The starting design is a 74-residue minibinder that lays its second and third helices against a largely hydrophobic helical surface of a bacterial HAD-IB family hydrolase. All structures and binding effects here come from computation, and none has been measured.

Target sequence: MARKATMLGRLSLGTRIVTDPLNEPGLVAFDFDGTMTVKDTFKAFLAWRAGPVRYAFGCVRLLPAAIVYVFDRNPGKLKAAAVREFLKGASQETLAEEGRRFAEKRSGTLLRPDAVETWRRWRAKGAKTIIVTASPDFVVGPFARGLGADNLIATELAFDASGRAIGVLAGQNCRGPEKARRLKATYGEDTVLTAAYGDTSGDTEMLAMAVEKGYRVFKAMIASLTSWRMASKP

Starting binder: DDEDEVFRFLKSDDDDDDPKTLLLKILRLIAVTVDFIAFFRRRRRRGDDDDDDEARKKLRFFVRAVDAFFDKLF

Computed backbone of the complex, before any changes:
């Protein structure tokens, strides 16, 4: 801002109104799973879709992939295995409809009331609020739309020519450095977030982009019917 | 009581479990699975299918244990 500060702040300026410069209200990024939600959204979706018994046995079938994860620490590869186990052959259209239905049934118990309150406060200040998540876009999309998100940056699944899930991610798992990369690709290399909220090491790089950082600051969950009615909104 | 301890161990919220801890959790989940299968094999051998409440409790614990372990991995 050296020359521009002189033009805008240093002396461009006798007609400059003393307004708050003021604030662009900014860009605020929220991790979703564990941050805005009490549990992993994709896991909750898989369990809901499969039913508890099929889910449990499917997860036992994932144990070899979980052992491989111990050594390669590649959660995207494990996520792809889960897609292959539970979603292979499902059409993109079916998954989108199931994602919508899941959000309708579960948003009231999945979302943290204090996170939603903070989200709404930023929006009331005029900030752009976005979700940046490793969960698949079709699962989180309905939540993001219901919250009025200005953008969703999420993991994408690959589909075959017939539009059916094949157990491969269509890019990188949106976690860790990939969150920051996707943010910069969307908003510019010099992007500074007004605030960011996360709850794991998968958020470290995104949090580093923010002026205000909220690491594990949301703790609320639905504890009673009264709290649920006051806190939850579709 | 022992079930609560297993659940707490599997559910523990470490940001990134080290490889040893993660392997121990996998071994514990395998043990839970084996115990679950053994329970239903014993129940079938006795021919005592009328106590659905105990079978539901065992299934619920198995399902919850699996859920707790994988919660951090996705």
């Amino acid at each position: 801002m050296a020359r521009k500060a002189t033009m805008l702040g240093r002396l461009s300026l006798g007609t400059r109104i003393v307004t708050d410069p003021l604030n662009e209200p900014g860009l605020v990024a929220f991790d979703f799973d564990g941050t805005m939600t009490v549990k992993d959204t994709f896991k909750a979706f898989l369990a809901w879709r499969a039913g508890p018994v099929r889910y449990a046995f499917g997860c036992v079938r994932l144990l070899p992939a979980a052992i491989v994860y111990v050594f390669d620490r590649n959660p995207g590869k494990l996520k792809a295995a889960a897609v292959r186990e539970f979603l292979k052959g499902a059409s993109q259209e079916t998954l989108a409809e199931e994602g919508r239905r899941f959000a309708e049934k579960r948003s009231g118990t999945l979302l943290r009331p204090d996170a939603v309150e903070t989200w709404r406060r930023w929006r009331a200040k005029g900030a752009k609020t976005i979700i940046v998540t490793a969960s698949p876009d079709f699962v989180v999309g309905p939540f993001a739309r219901g919250l009025g998100a200005d953008n969703l940056i999420a993991t994408e699944l690959a589909f075959d020519a017939s539009g059916r899930a094949i157990g491969v991610l269509a890019g990188q798992n949106c976690r860790g450095p990939e969150k920051a990369r996707r943010l910069k690709a969307t908003y510019g290399e010099d992007t500074v977030l007004t605030a960011a909220y996360g709850d794991t090491s998968g958020d470290t790089e995104m949090l580093a982009m923010a002026v205000e950082k909220g690491y594990r600051v949301f703790k609320a969950m639905i504890a009673s019917l009264t709290s649920w009615r006051m806190a939850s909104k579709p | 009581d022992d079930e609560d301890e297993v659940f707490r161990f599997l559910k523990s919220d470490d940001d990134d479990d080290d490889p040893k801890t993660l392997l121990l959790k996998i071994l514990r989940l395998i043990a839970v699975t084996v115990d679950f299968i053994a329970f239903f094999r014993r129940r079938r051998r006795r021919g005592d299918d009328d106590d659905d409440d105990e079978a539901r409790k065992k299934l619920r614990f198995f399902v919850r244990a699996v859920d707790a372990f994988f919660d951090k991995l996705f």

The binder's second helix meets the target from F57 to V70, and its third helix runs from target P52 to L78. At the edges, binder aspartates reach target K43 and R73. Each trial modifies the parent, the best design so far.

## Trial 1

What do F7->L and F62->W do? Binder F7 has no lasting target contact, while F62 rests on target A56, F57 and V60.

Prediction: The pair is predicted to boost binding and becomes the parent. W62 meets the same residues, and L7 stays clear. The larger ring may cover this nonpolar patch more fully, though neither swap is tested alone.

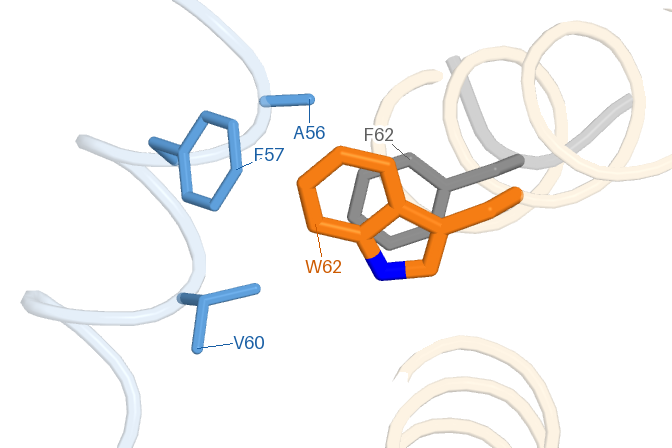
F62->W beside target A56, F57 and V60, with the old side chain gray, the new one orange and target residues blue. Throughout, dashed lines are the polar contacts of just the one model drawn; the description keeps to bonds found in a majority of the models.

## Trial 2

How do D18->G and L73->H fare? Binder D18 grazes target R73, and L73 lies against target Y69 and L78.

Prediction: The modelled interaction gets weaker, so the parent stays. G18 still grazes R73, but H73 only brushes Y69 and L78. Polar histidine may suit these greasy neighbors poorly, and glycine may also loosen the loop.

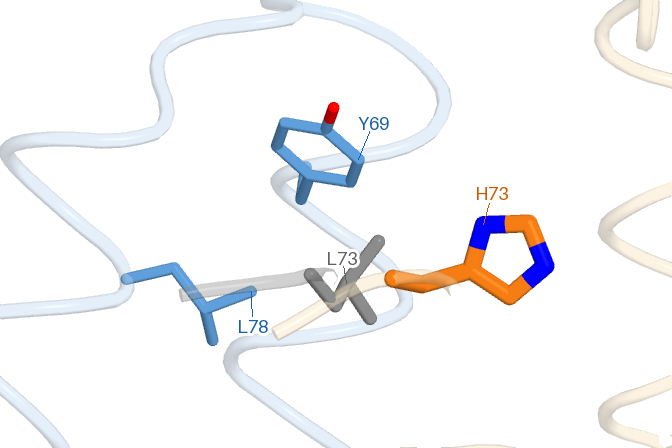
L73->H with target Y69 and L78.

## Trial 3

What follows from D17->R and L22->K? Binder D17 lightly touches target R73, and L22 sits against target Y69 and V70.

Prediction: This design is predicted to bind far worse and is dropped. R17 brings positive charge close to R73, while K22 keeps only V70. Repulsion and a charge on a hydrophobic surface are both plausible causes.

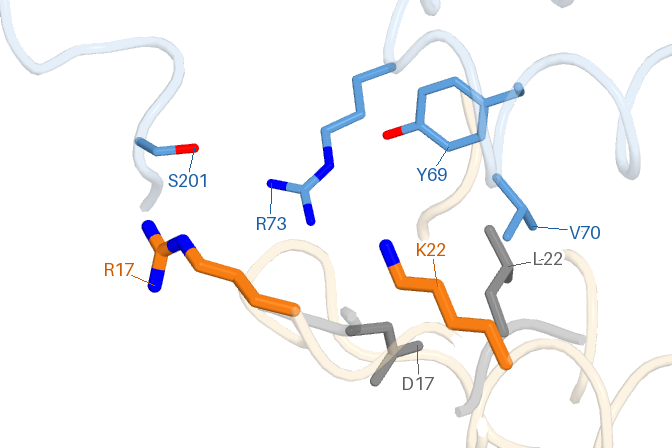
L22->K and D17->R with target Y69, V70, R73 and S201.

## Trial 4

What about D18->E, L23->I, V63->I and V66->L? Binder D18 and L23 skim target R73 and V70, respectively. V63 rests on target P52, and V66 on target A56 and C59.

Prediction: Modelled binding is about the same, and the parent stays. E18 drifts free, I23 settles onto V70, I63 adds target V53, and L66 adds target V60. The extra nonpolar contact brings no evident gain.

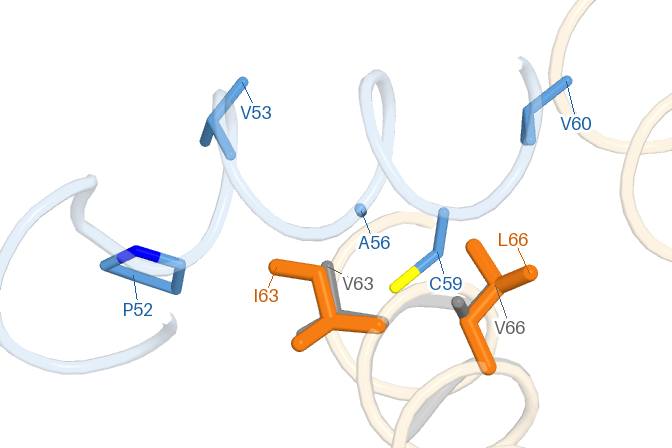
V66->L and V63->I with target P52, V53, A56, C59 and V60.

## Trial 5

What happens with D14->W, D71->E, L73->V and F74->V? Binder D14 touches target T200, and D71 skims target K39, D40 and K43. L73 meets target Y69 and L78, and F74 sits among target K43, L62, L78 and A82.

Prediction: Binding is expected to change little, so the swaps are not kept. W14 reaches target A66, Y69 and L78, while E71 remains peripheral. V73 shifts to K43, and V74 to target Y69 and P75. The tryptophan may compensate for the smaller terminal residues.

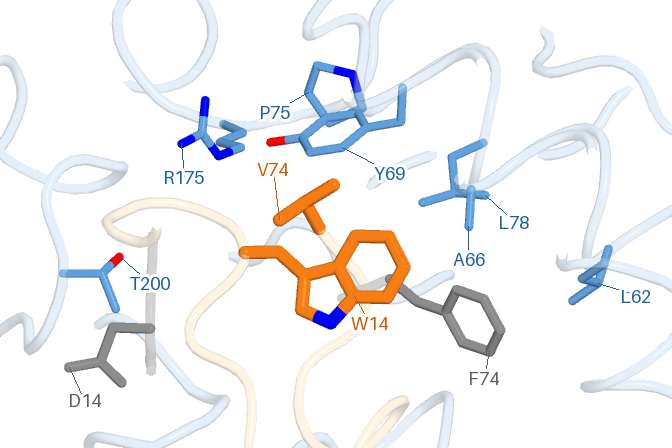
F74->V and D14->W with nearby target residues, including Y69, P75, L78 and T200.

## Trial 6

How do D14->E, D35->E, I37->L and F69->L fare? Binder D14 touches target T200, F69 brushes target L63 and A66, and D35 and I37 make no lasting contact.

Prediction: The design is predicted to bind better and becomes the parent. E14, E35 and L37 stay off the target, L69 only grazes L63, and binder L73 loses target L78. The contacts do not explain the gain, though glutamate and leucine may stabilize the second helix.

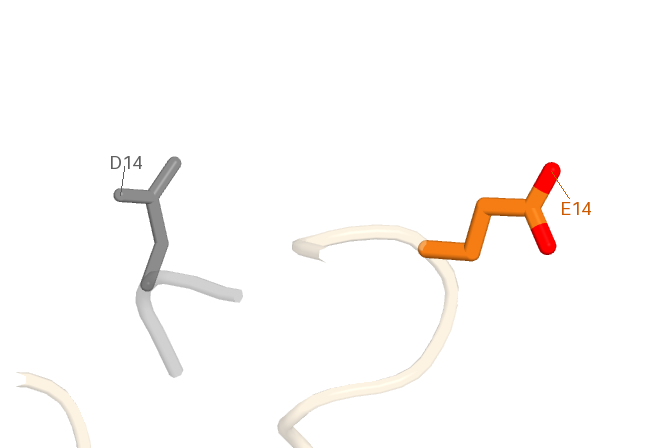
D14->E, with the old binder laid onto the new pose and no target residue close enough to draw.

## Trial 7

What do D17->E, D67->L, D71->E and F74->E do? Binder D17 and D71 form salt bridges with target R73 and K43, respectively. D67 skims target K43 and Y55, and F74 contacts target K43, L78 and A82.

Prediction: Modelled binding holds roughly steady, and the parent stays. Both bridges go, but L67 rests on Y55, E71 makes a backbone hydrogen bond with K43, and E74 pairs with target R175. Gains may offset losses.

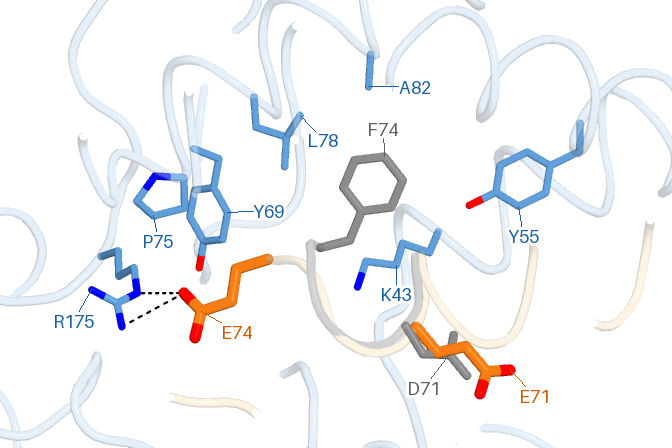
F74->E and D71->E with nearby target residues, including K43, L78, A82 and R175.

## Trial 8

What follows from I26->F and W62->M? Binder I26 lies against target A66 and I67, and W62 covers target A56, F57 and V60.

Prediction: These swaps are expected to hurt greatly and are dropped. M62 retains only F57. F26 adds target L63 and V70, but binder L22 loses target Y69 and binder F70 loses target L62. Methionine may cover too little, and the new ring may displace its neighbors.

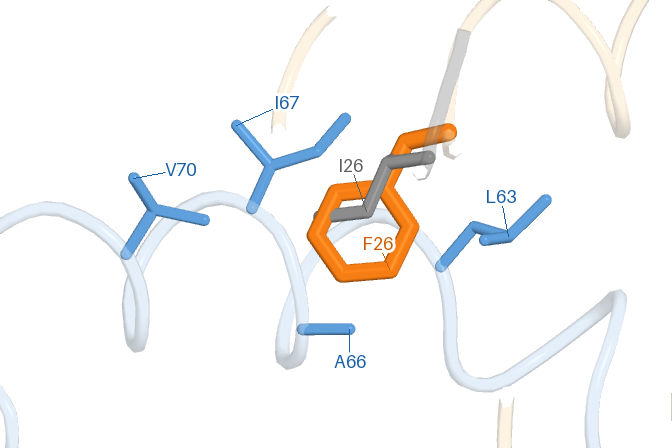
I26->F with target L63, A66, I67 and V70.

## Trial 9

What about L23->F, I26->A, L73->Y and F74->M? Binder L23 grazes target V70, I26 meets target A66 and I67, L73 meets target Y69, and F74 contacts target K43, L78 and A82.

Prediction: The modelled interaction gets much weaker, so the parent stays. F23 loses contact, A26 keeps only I67, Y73 retains Y69, and M74 lies against K43 and target L62. Binder T33 and W62 both lose target V60. Alanine may leave a gap that unsettles the helices, though the other swaps could contribute.

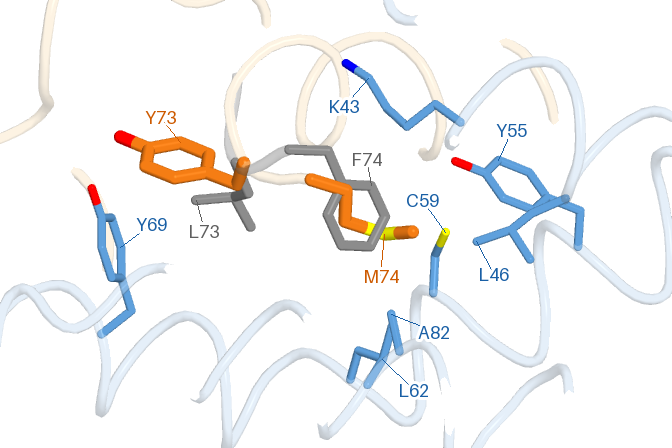
F74->M and L73->Y with nearby target residues, including K43, L62, Y69 and A82.

## Trial 10

What happens with D18->E and V63->L? Binder D18 now has no lasting contact, and V63 rests on target P52.

Prediction: Binding is expected to be much the same, and neither swap is kept. E18 skims target R73 and L63 keeps P52, while binder L59 loses target V53. Position 63 seems to accept various aliphatic side chains.

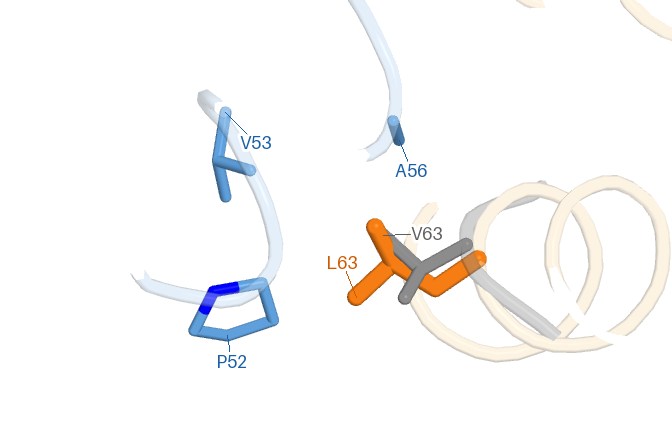
V63->L with target P52, V53 and A56.

## Trial 11

How does D18->E fare alongside F70->M? Binder D18 sits clear of the target, while F70 lies across target C59, L62 and L63.

Prediction: No clear change in binding is predicted, so the parent stays. E18 again skims target R73. M70 keeps C59 and trades the leucines for target K43, suggesting that a flexible nonpolar chain can replace the ring.

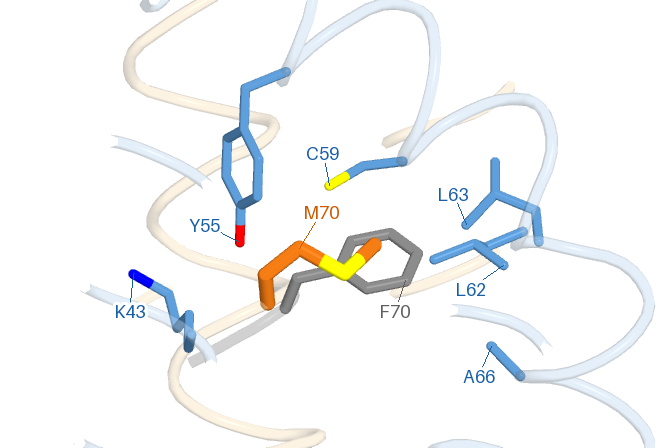
F70->M with nearby target residues, including K43, C59, L62 and L63.

## Trial 12

What do L23->E, V66->I, L69->Y and F74->L do? Binder L23 and L69 brush target V70 and L63, respectively. V66 meets target A56 and C59, and F74 contacts target K43, L78 and A82.

Prediction: The set is predicted to diminish binding sharply and is dropped. E23, I66 and L74 keep the same partners, Y69 grazes target A66, and binder T33 loses target V60. These modest shifts hardly explain the loss, though glutamate beside nonpolar V70 may be costly.

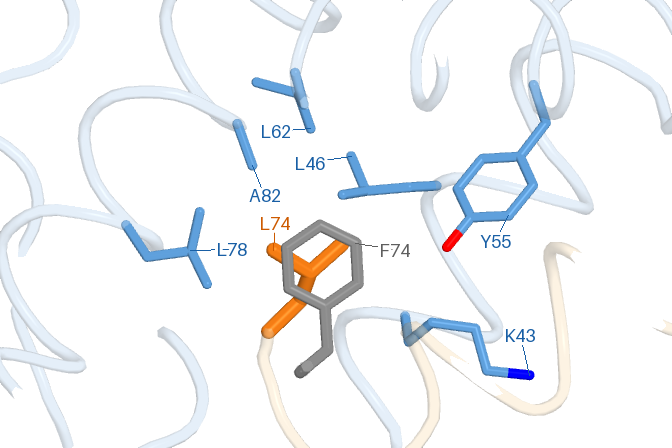
F74->L with nearby target residues, including K43, L78 and A82.

## Trial 13

What follows from L22->A, L23->M, F70->Y and L73->W? Binder L22 meets target Y69 and V70, and L23 grazes V70. F70 covers target C59, L62 and L63, and L73 touches Y69.

Prediction: Modelled binding stays about level, and the parent remains. A22 keeps only V70, but M23 spreads over target I67, V70 and F71. Y70 hydrogen-bonds to the backbone of C59 and L63, and W73 adds target A66. The larger residues may make up for the alanine.

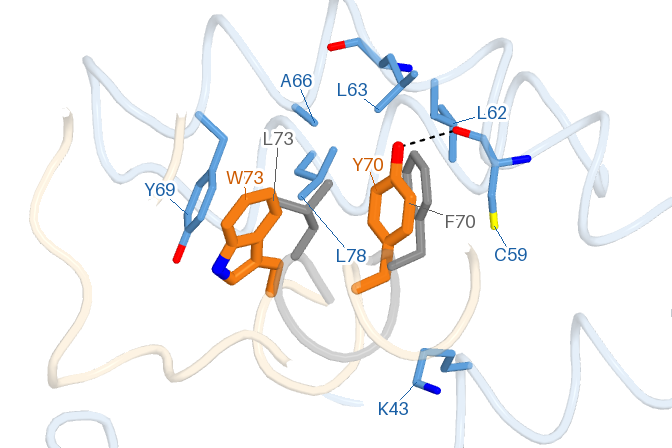
F70->Y and L73->W with nearby target residues, including C59, L63, A66 and Y69.

## Trial 14

What about D17->G with V63->L? Binder D17 forms a salt bridge with target R73, and V63 rests on target P52.

Prediction: The pair is expected to make little difference and is not kept. G17 makes a backbone hydrogen bond with R73, and L63 retains P52. The salt bridge appears dispensable, so lost attraction alone is unlikely to explain trial 3.

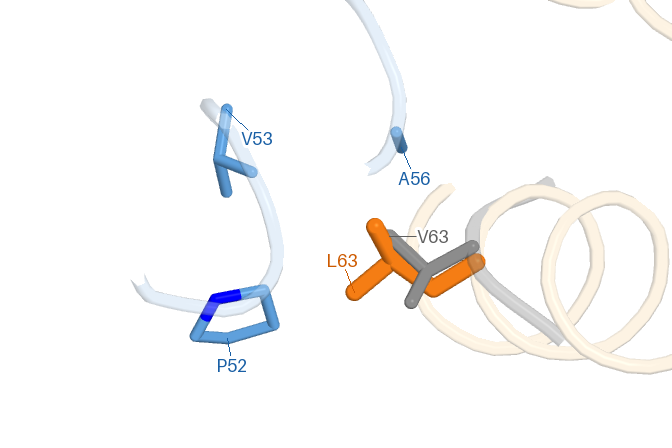
V63->L beside target P52, V53 and A56.

## Trial 15

How do L29->V and F70->M fare? Binder L29 skims target L63, and F70 covers target C59, L62 and L63.

Prediction: The design is predicted to bind about as well as the parent, which stays. V29 loses contact, and M70 again meets C59 and target K43. The light touch from position 29 seems to matter little.

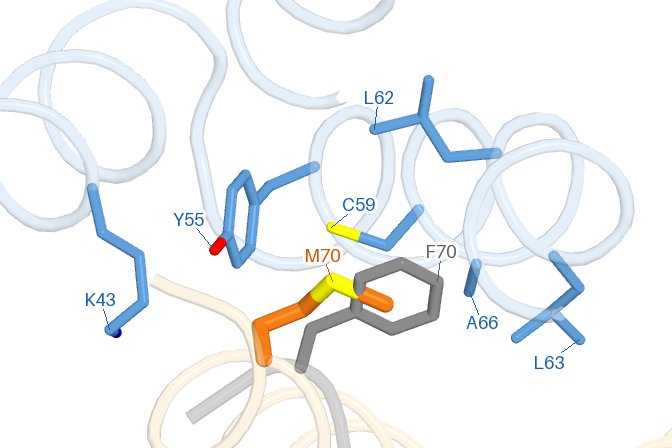
F70->M among target residues including K43, C59, L62 and L63.

## What the target wants

The best design comes from trial 6 and is predicted to bind better than the start. It carries F7->L, D14->E, D35->E, I37->L, F62->W and F69->L.

Final binder: DDEDEVLRFLKSDEDDDDPKTLLLKILRLIAVTVEFLAFFRRRRRRGDDDDDDEARKKLRFWVRAVDALFDKLF

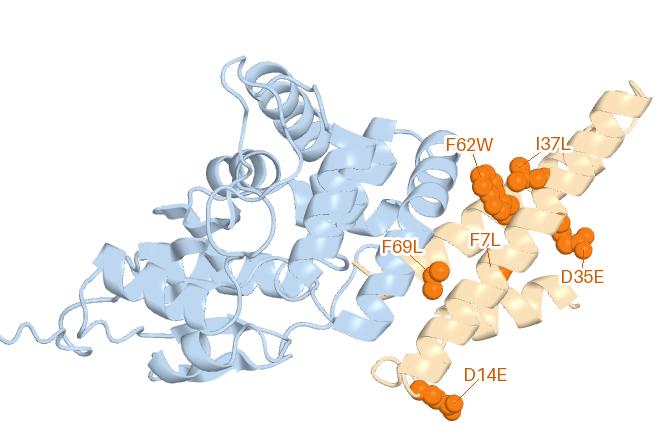
The final complex, with the target pale blue, the binder pale orange and side chains that differ from the start as orange spheres.

The predictions favor continuous nonpolar cover of the target's surface from P52 to V70. They favor a large aromatic at binder position 62, over target A56, F57 and V60, and isoleucine at 26, against target A66 and I67. Binder L22, T33, L59, V63, V66, F70 and L73 complete that cover. Positions 63 and 66 accept somewhat larger aliphatic residues, and 70 accepts methionine or tyrosine. F74 caps the end near target L78 and A82, though some designs compensate for its loss.

At the rim, binder D17 and D71 suit target R73 and K43, but their salt bridges appear replaceable. The predictions argue against positive charge at 17, charged or polar residues such as K22, E23 and H73, resizing I26, and giving up the ring at 62. Each caution comes from swaps made in combination, so individual effects remain uncertain.